# Designing a minibinder for a DUF4065 protein

The target is a DUF4065 domain-containing protein from a Parachlamydiaceae bacterium.

Target sequence: MANAIEVAEYILEKTGSMTAMKLQKLVYYSQAWHLVWMDKPLFKDKIEAWRNGPVIPILFELHQGNFKLDPGFFKNRLPQSNLNAPTKKSQDVIDRVINYYGAKDPHWLSQLAHMEDPWKTAHTHCPIVHKDQCIVEITPQSMKDYYSSL

Starting binder: SAEEYYELFNGDDPEMELEGLERLGKSEEEIDAIRSAGMRELIKELAEENGIEYSDEEIDEIIRALKNSDKAKILRIIAALLNGTLDFSDLN

Here is the predicted structure of the unmutated complex.
Amino acid sequence: MANAIEVAEYILEKTGSMTAMKLQKLVYYSQAWHLVWMDKPLFKDKIEAWRNGPVIPILFELHQGNFKLDPGFFKNRLPQSNLNAPTKKSQDVIDRVINYYGAKDPHWLSQLAHMEDPWKTAHTHCPIVHKDQCIVEITPQSMKDYYSSL
Amino acid sequence: SAEEYYELFNGDDPEMELEGLERLGKSEEEIDAIRSAGMRELIKELAEENGIEYSDEEIDEIIRALKNSDKAKILRIIAALLNGTLDFSDLN
Repeated sequence: MANAIEVAEYILEKTGSMTAMKLQKLVYYSQAWHLVWMDKPLFKDKIEAWRNGPVIPILFELHQGNFKLDPGFFKNRLPQSNLNAPTKKSQDVIDRVINYYGAKDPHWLSQLAHMEDPWKTAHTHCPIVHKDQCIVEITPQSMKDYYSSL
Repeated sequence: SAEEYYELFNGDDPEMELEGLERLGKSEEEIDAIRSAGMRELIKELAEENGIEYSDEEIDEIIRALKNSDKAKILRIIAALLNGTLDFSDLN
């Protein structure tokens, strides 16, 4: 099983530089389709429903303040960490996600994610009075249920 | 392109950044400083691509203009940065 950081670095190395927003969405959709096609998660890191769509917070903590991310970004910031490439089978899933979503601009991807049940369901469960303090996970089960129905 | 950089400074990317930094407990001052540092690095990258090195004071002026101007002026500033033709008299 990979982690979200390894997936993000693989995507950057495969495709080149991109915005942090686009990378977040490609990692999200990699998990979504890995759940559908491989019947197990690509990574265990949490995904949250933020105002601007699904976000993996552990990735945000690393890329905050950086608008454009270049290949090697995570490896260079984690020199004591052994970042491994995802398995070949997991890479095949990620590559298909890149091919389908990779040409879309970050705004288009953000709008798409807002229209889909995993974000909508998680986001609407947050009580209005606590919206600024509410941490709402987009669960692997909610993702598997929705994306398998497409 | 100038529109792509405009979106980096003013679009969905900075909105995600704002939300994330708020969730991390950053103050408005800290968030502004983080945004300005990111803008500084992008401006340095554009300058280097054109063989230009701006002083810290010059970069501060560019950042202030990008934060305090309407869309049309921001696009003109970005286009000038991309082409290496920025005239600092135009920032006022």

All structures and binding outcomes here come from computation, not experiment.

## Helix 2 and its neighbours

What happens if we give the starting binder, our first reference, E17R+E19A+L24I? The mutant ranks far worse and has no reliable pose. In the reference, binder E17 and E19 hydrogen-bond to the target backbone at G65 and R51, while L24 rests on target F60. Disturbing these contacts may be costly, but we cannot single out one swap.

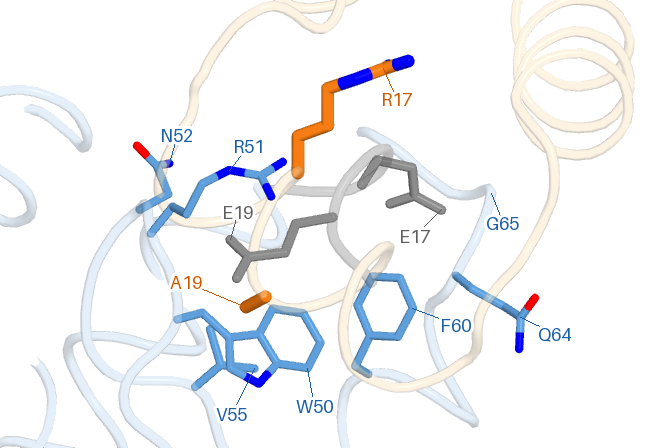
E17R and E19A are overlaid on the earlier pose near target W50, R51, F60 and G65, with old side chains gray, new ones orange and target residues blue. These views use one predicted model apiece and draw its polar contacts as dashes; a bond that most other predictions lack is treated as absent in the text.

How about L8F+E17T+L24A? Predicted binding is much weaker, and the binder cannot be placed with confidence. Binder L8 originally lies against target T19 and F67, where a ring might be too bulky. The shorter side chains at 17 and 24 might also fall short of target F60.

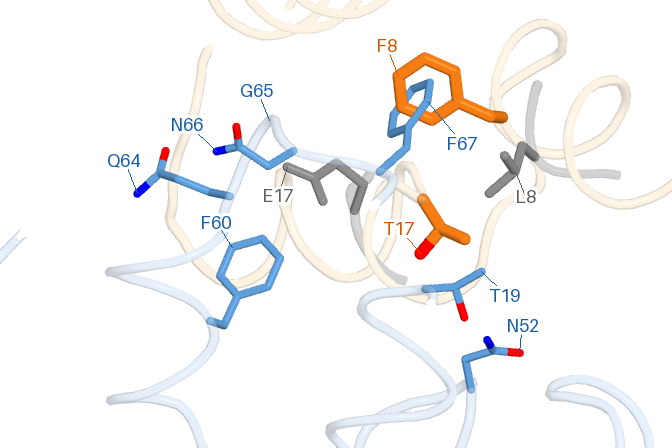
L8F and E17T are overlaid on the earlier pose near target T19, F60, Q64 and F67.

Where does F9L+D13N+M16H leave us? It is expected to be a weaker binder. Binder L9 still meets target F67, but N13 only grazes target M21. Binder M16 sat among target A20, M21, Q24, W50 and V55, whereas H16 keeps only M21. A polar histidine may suit this largely hydrophobic pocket poorly.

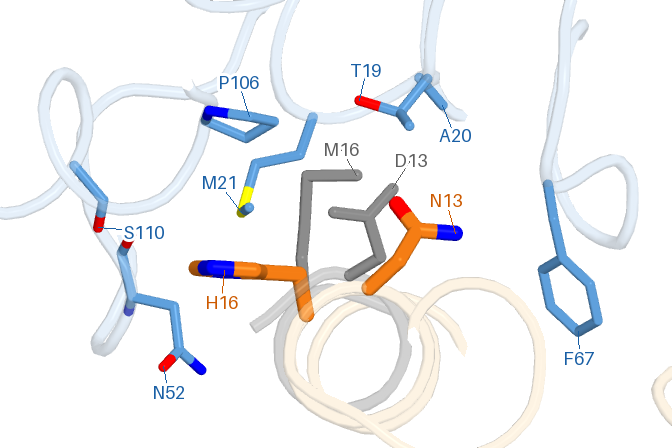
M16H and D13N are shown near target T19, A20, M21 and F67.

What does E17M do on its own? It ranks better and becomes the reference. Binder residue 17 gives up its hydrogen bond and its contacts with target F60 and Q64, settling against G65 and F67. Binder M39 also reaches F67, and D13 bonds to the backbone of target M21. A flexible, nonpolar side chain probably suits these aromatic surroundings better than a charge.

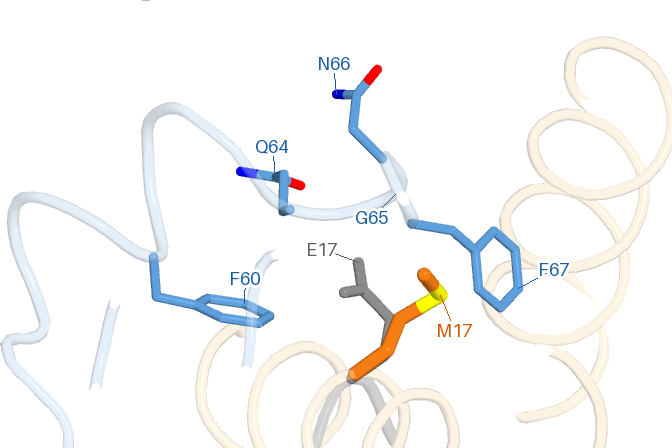
E17M is shown near target F60, Q64, G65 and F67.

And R23W? This mutant is predicted to bind far more weakly, with no dependable pose. Binder R23 lies along target W50 and hydrogen-bonds to the backbone of C134. A rigid tryptophan probably cannot reproduce that combination of reach and polar tip.

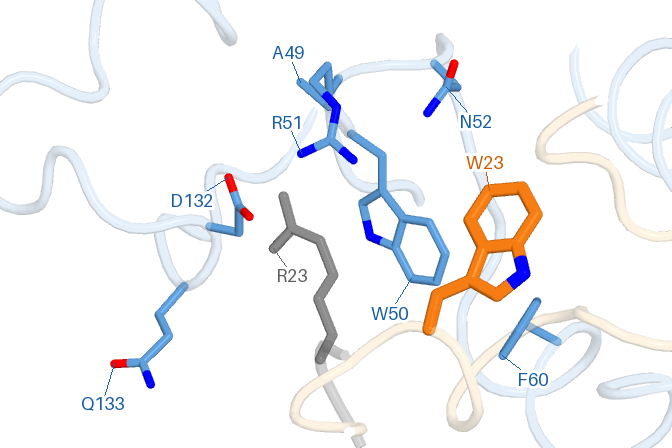
R23W is overlaid on the earlier pose near target W50, R51 and Q133.

What do you expect from M17D+L21W+R23H? It ranks much worse, and the binder shifts. Binder D17 leaves target G65 and F67 for W50, R51 and N52. Binder H23 trades target W50 and C134 for E48 and I135, while W21 stays on target F60 and Q64. The new contacts apparently do not make up for the old arrangement.

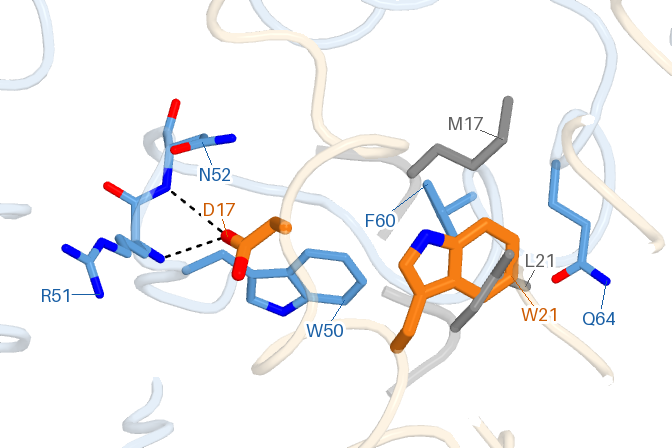
M17D and L21W are shown near target W50, R51, F60 and Q64, with the old binder overlaid on the new pose.

## The M21 pocket and the F67 patch

How does M16F+R35I+M39L fare? It is predicted to bind more tightly, so it takes over as the reference. Binder F16 keeps target M21 and V55, lets go of A20 and Q24, and adds W50, N52, F60 and H63. On helix 3, I35 sits against target F67, which R35 only brushed, and L39 maintains its contact there. Binder M17 also picks up target F60 and Q64. Fuller hydrophobic packing is a plausible explanation, though the swaps share the credit.

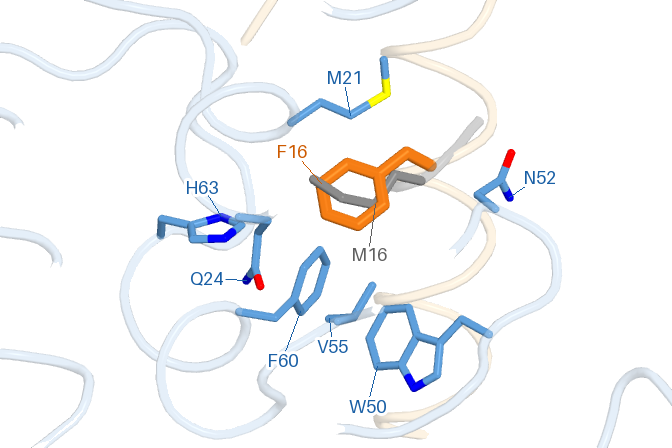
M16F is shown among target M21, W50, V55, F60 and H63.

Now, what of D12I+L39M+E41K? The mutant ranks worse. Binder D12 touched target M21 and hydrogen-bonded to H107, a bond isoleucine's side chain cannot make; I12 lies against target F67 instead, as M39 does. Binder K41 gains a hydrogen bond to target N66 but approaches the positive R77, and binder L8 loses target T19 and F67. Lost contacts and repulsion could both contribute.

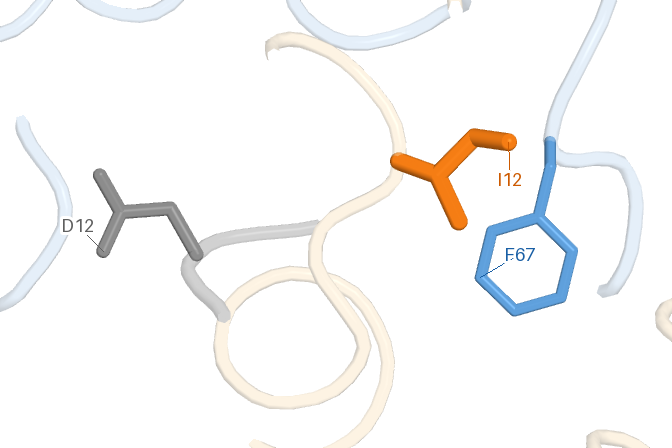
D12I is shown near target F67, with the old binder overlaid on the new pose.

What follows from Y5F+F16L+L24I? We get what is expected to be a much weaker binder. Without the tyrosine hydroxyl, binder residue 5 loses its hydrogen bond to target K68. Binder L16 no longer reaches target W50, F60 or H63, and I24 merely skims target F60, E61 and Q64. Even conservative swaps can apparently loosen a fit.

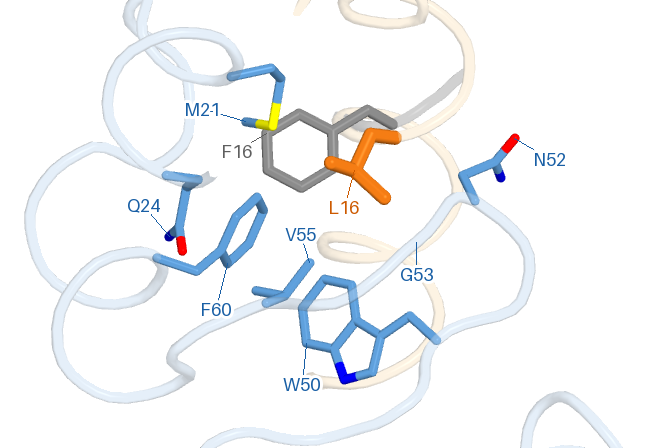
F16L is shown among target M21, W50, V55 and F60.

Where would you place P14A+L39M+E48A? It ranks better and is carried forward as the reference. Binder residues 14 and 39 now only brush target F67, and 48 has no lasting target contact before or after. Elsewhere, binder D12 packs against target H107 and R23 against target Q133, while F16 loses target N52. These contacts do not clearly explain the gain, although alanine in place of proline might steady helix 2.

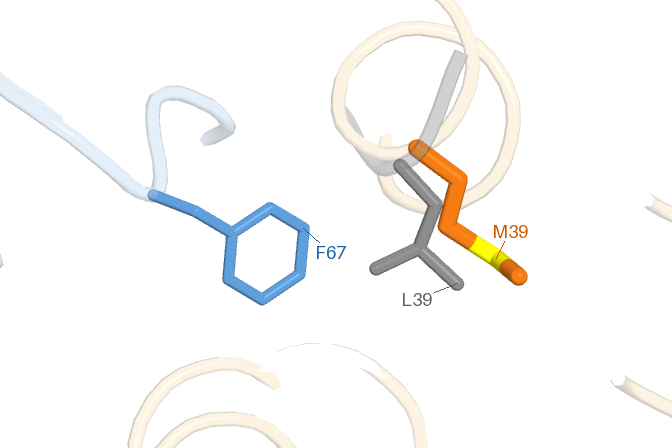
L39M is shown beside target F67.

## Around W50, R51 and F60

What comes of E19R+G20A+E45P? Binding is predicted to be far weaker. Binder E19 packed against target W50 and R51 and hydrogen-bonded to R51 and N52; R19 loses those bonds and puts a positive charge beside R51. Binder P45 gives up the salt bridge to target K68 and may distort helix 3. Binder A20 presses on target W50 and F60, while F16 loses target A20, Q24 and H63. Any of the swaps could be responsible.

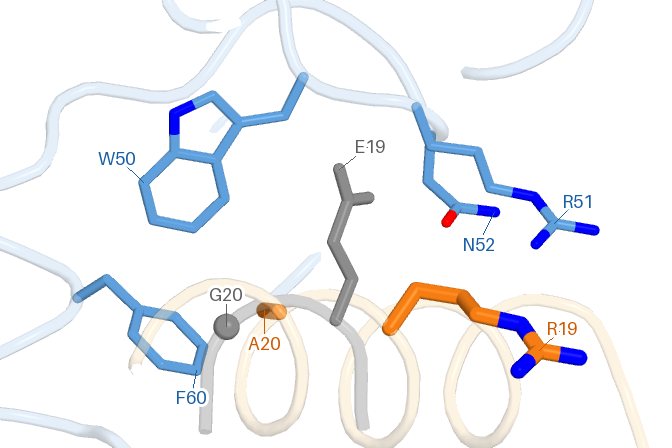
E19R and G20A are shown near target W50, R51, N52 and F60.

What does F16R alone tell us? It ranks far worse. Binder R16 keeps target M21 and bonds to the backbone of N52, but abandons A20, Q24, V55, F60 and H63 and comes close to the positive K25. With one swap, the inference is firmer: this pocket seems to prefer a large nonpolar group to a positive charge.

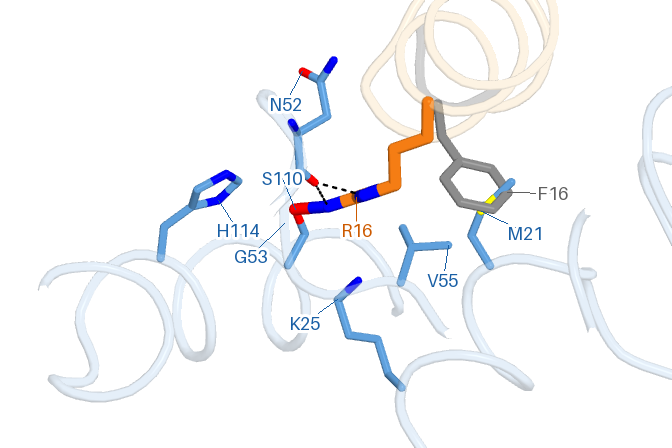
F16R is shown near target M21, K25, N52 and V55.

How does L21I+E22R+L24A compare? This one is expected to be a weaker binder. Binder I21 keeps target F60 but loses Q64, and A24 retains only a faint touch on Q64 where leucine covered F60, E61 and Q64. Binder R22 replaces a salt bridge to target R51 with a like-charge pairing. Thinner packing and repulsion are both plausible causes.

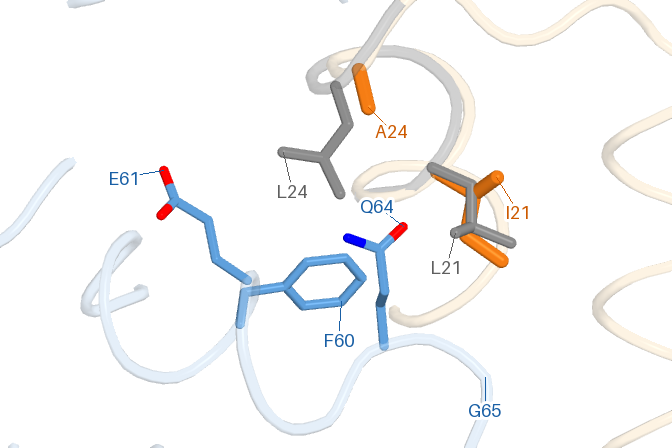
L21I and L24A are shown near target F60, E61 and Q64.

What about G20I? The mutant is predicted to bind much more weakly. Binder G20 scarcely touched target W50 and F60, whereas I20 packs against both and against Q64. Yet binder F16 and M17 lose target F60, and M17 also loses Q64. The added bulk seems to displace its neighbours.

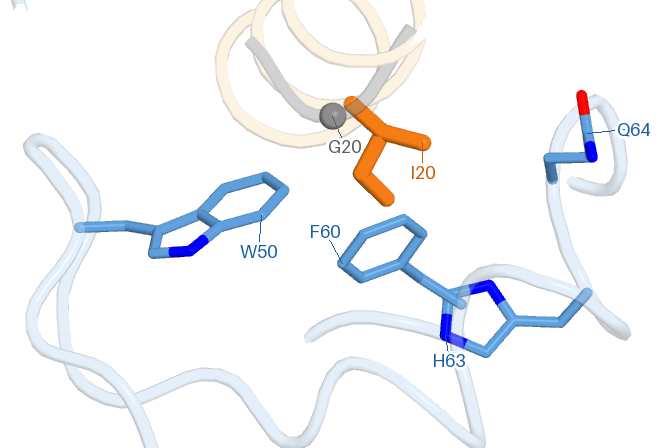
G20I is shown near target W50, F60, H63 and Q64.

And if the swap is G20Q? It too ranks far worse. Binder Q20 contacts target W50 and F60, and again binder F16 and M17 come off F60. Since polar and nonpolar replacements behave alike, size is the likelier problem: glycine probably lets the helix lie close to the target.

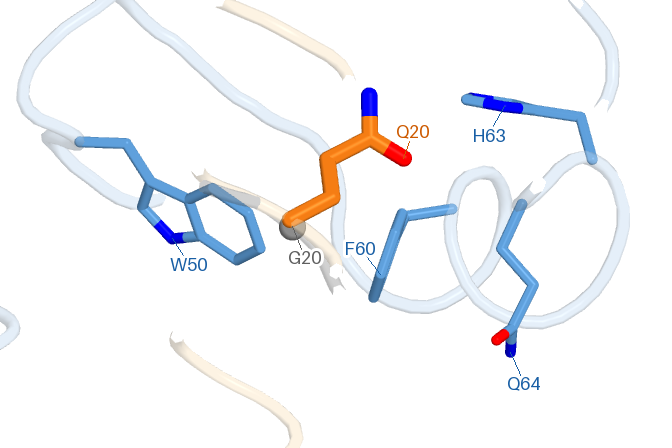
G20Q is shown near target W50, F60, H63 and Q64.

## What this target wants

The best design carries P14A+M16F+E17M+R35I+E48A, with residue 39 back to methionine. It ranks far better than the start and has a confidently predicted interface.

Final binder: SAEEYYELFNGDDAEFMLEGLERLGKSEEEIDAIISAGMRELIKELAAENGIEYSDEEIDEIIRALKNSDKAKILRIIAALLNGTLDFSDLN

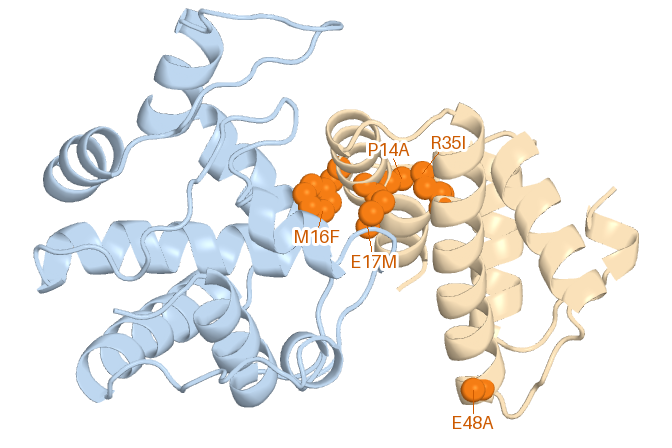
The final complex shows the target in pale blue, the binder in pale orange and side chains that differ from the start as orange spheres.

The predictions favor a hydrophobic core on binder helix 2: phenylalanine at 16 among target M21, V55, F60 and H63, methionine at 17 between F60 and F67, and glycine at 20. Binder L21 and L24 cover target F60 and Q64, while L8 and L42 flank target F67 and K68.

Around that core, they favor keeping polar partners: binder D12 with target H107, D13 with T19, E19 with R51 and N52, E22 with R51, R23 with W50 and the C134 backbone, and E45 with K68.

The clearest things to avoid, each tested alone, are bulk at binder position 20, arginine at 16 and tryptophan at 23. Combined swaps argue more tentatively against positive charges near target R51 and against replacing the binder's leucines at 21 and 24.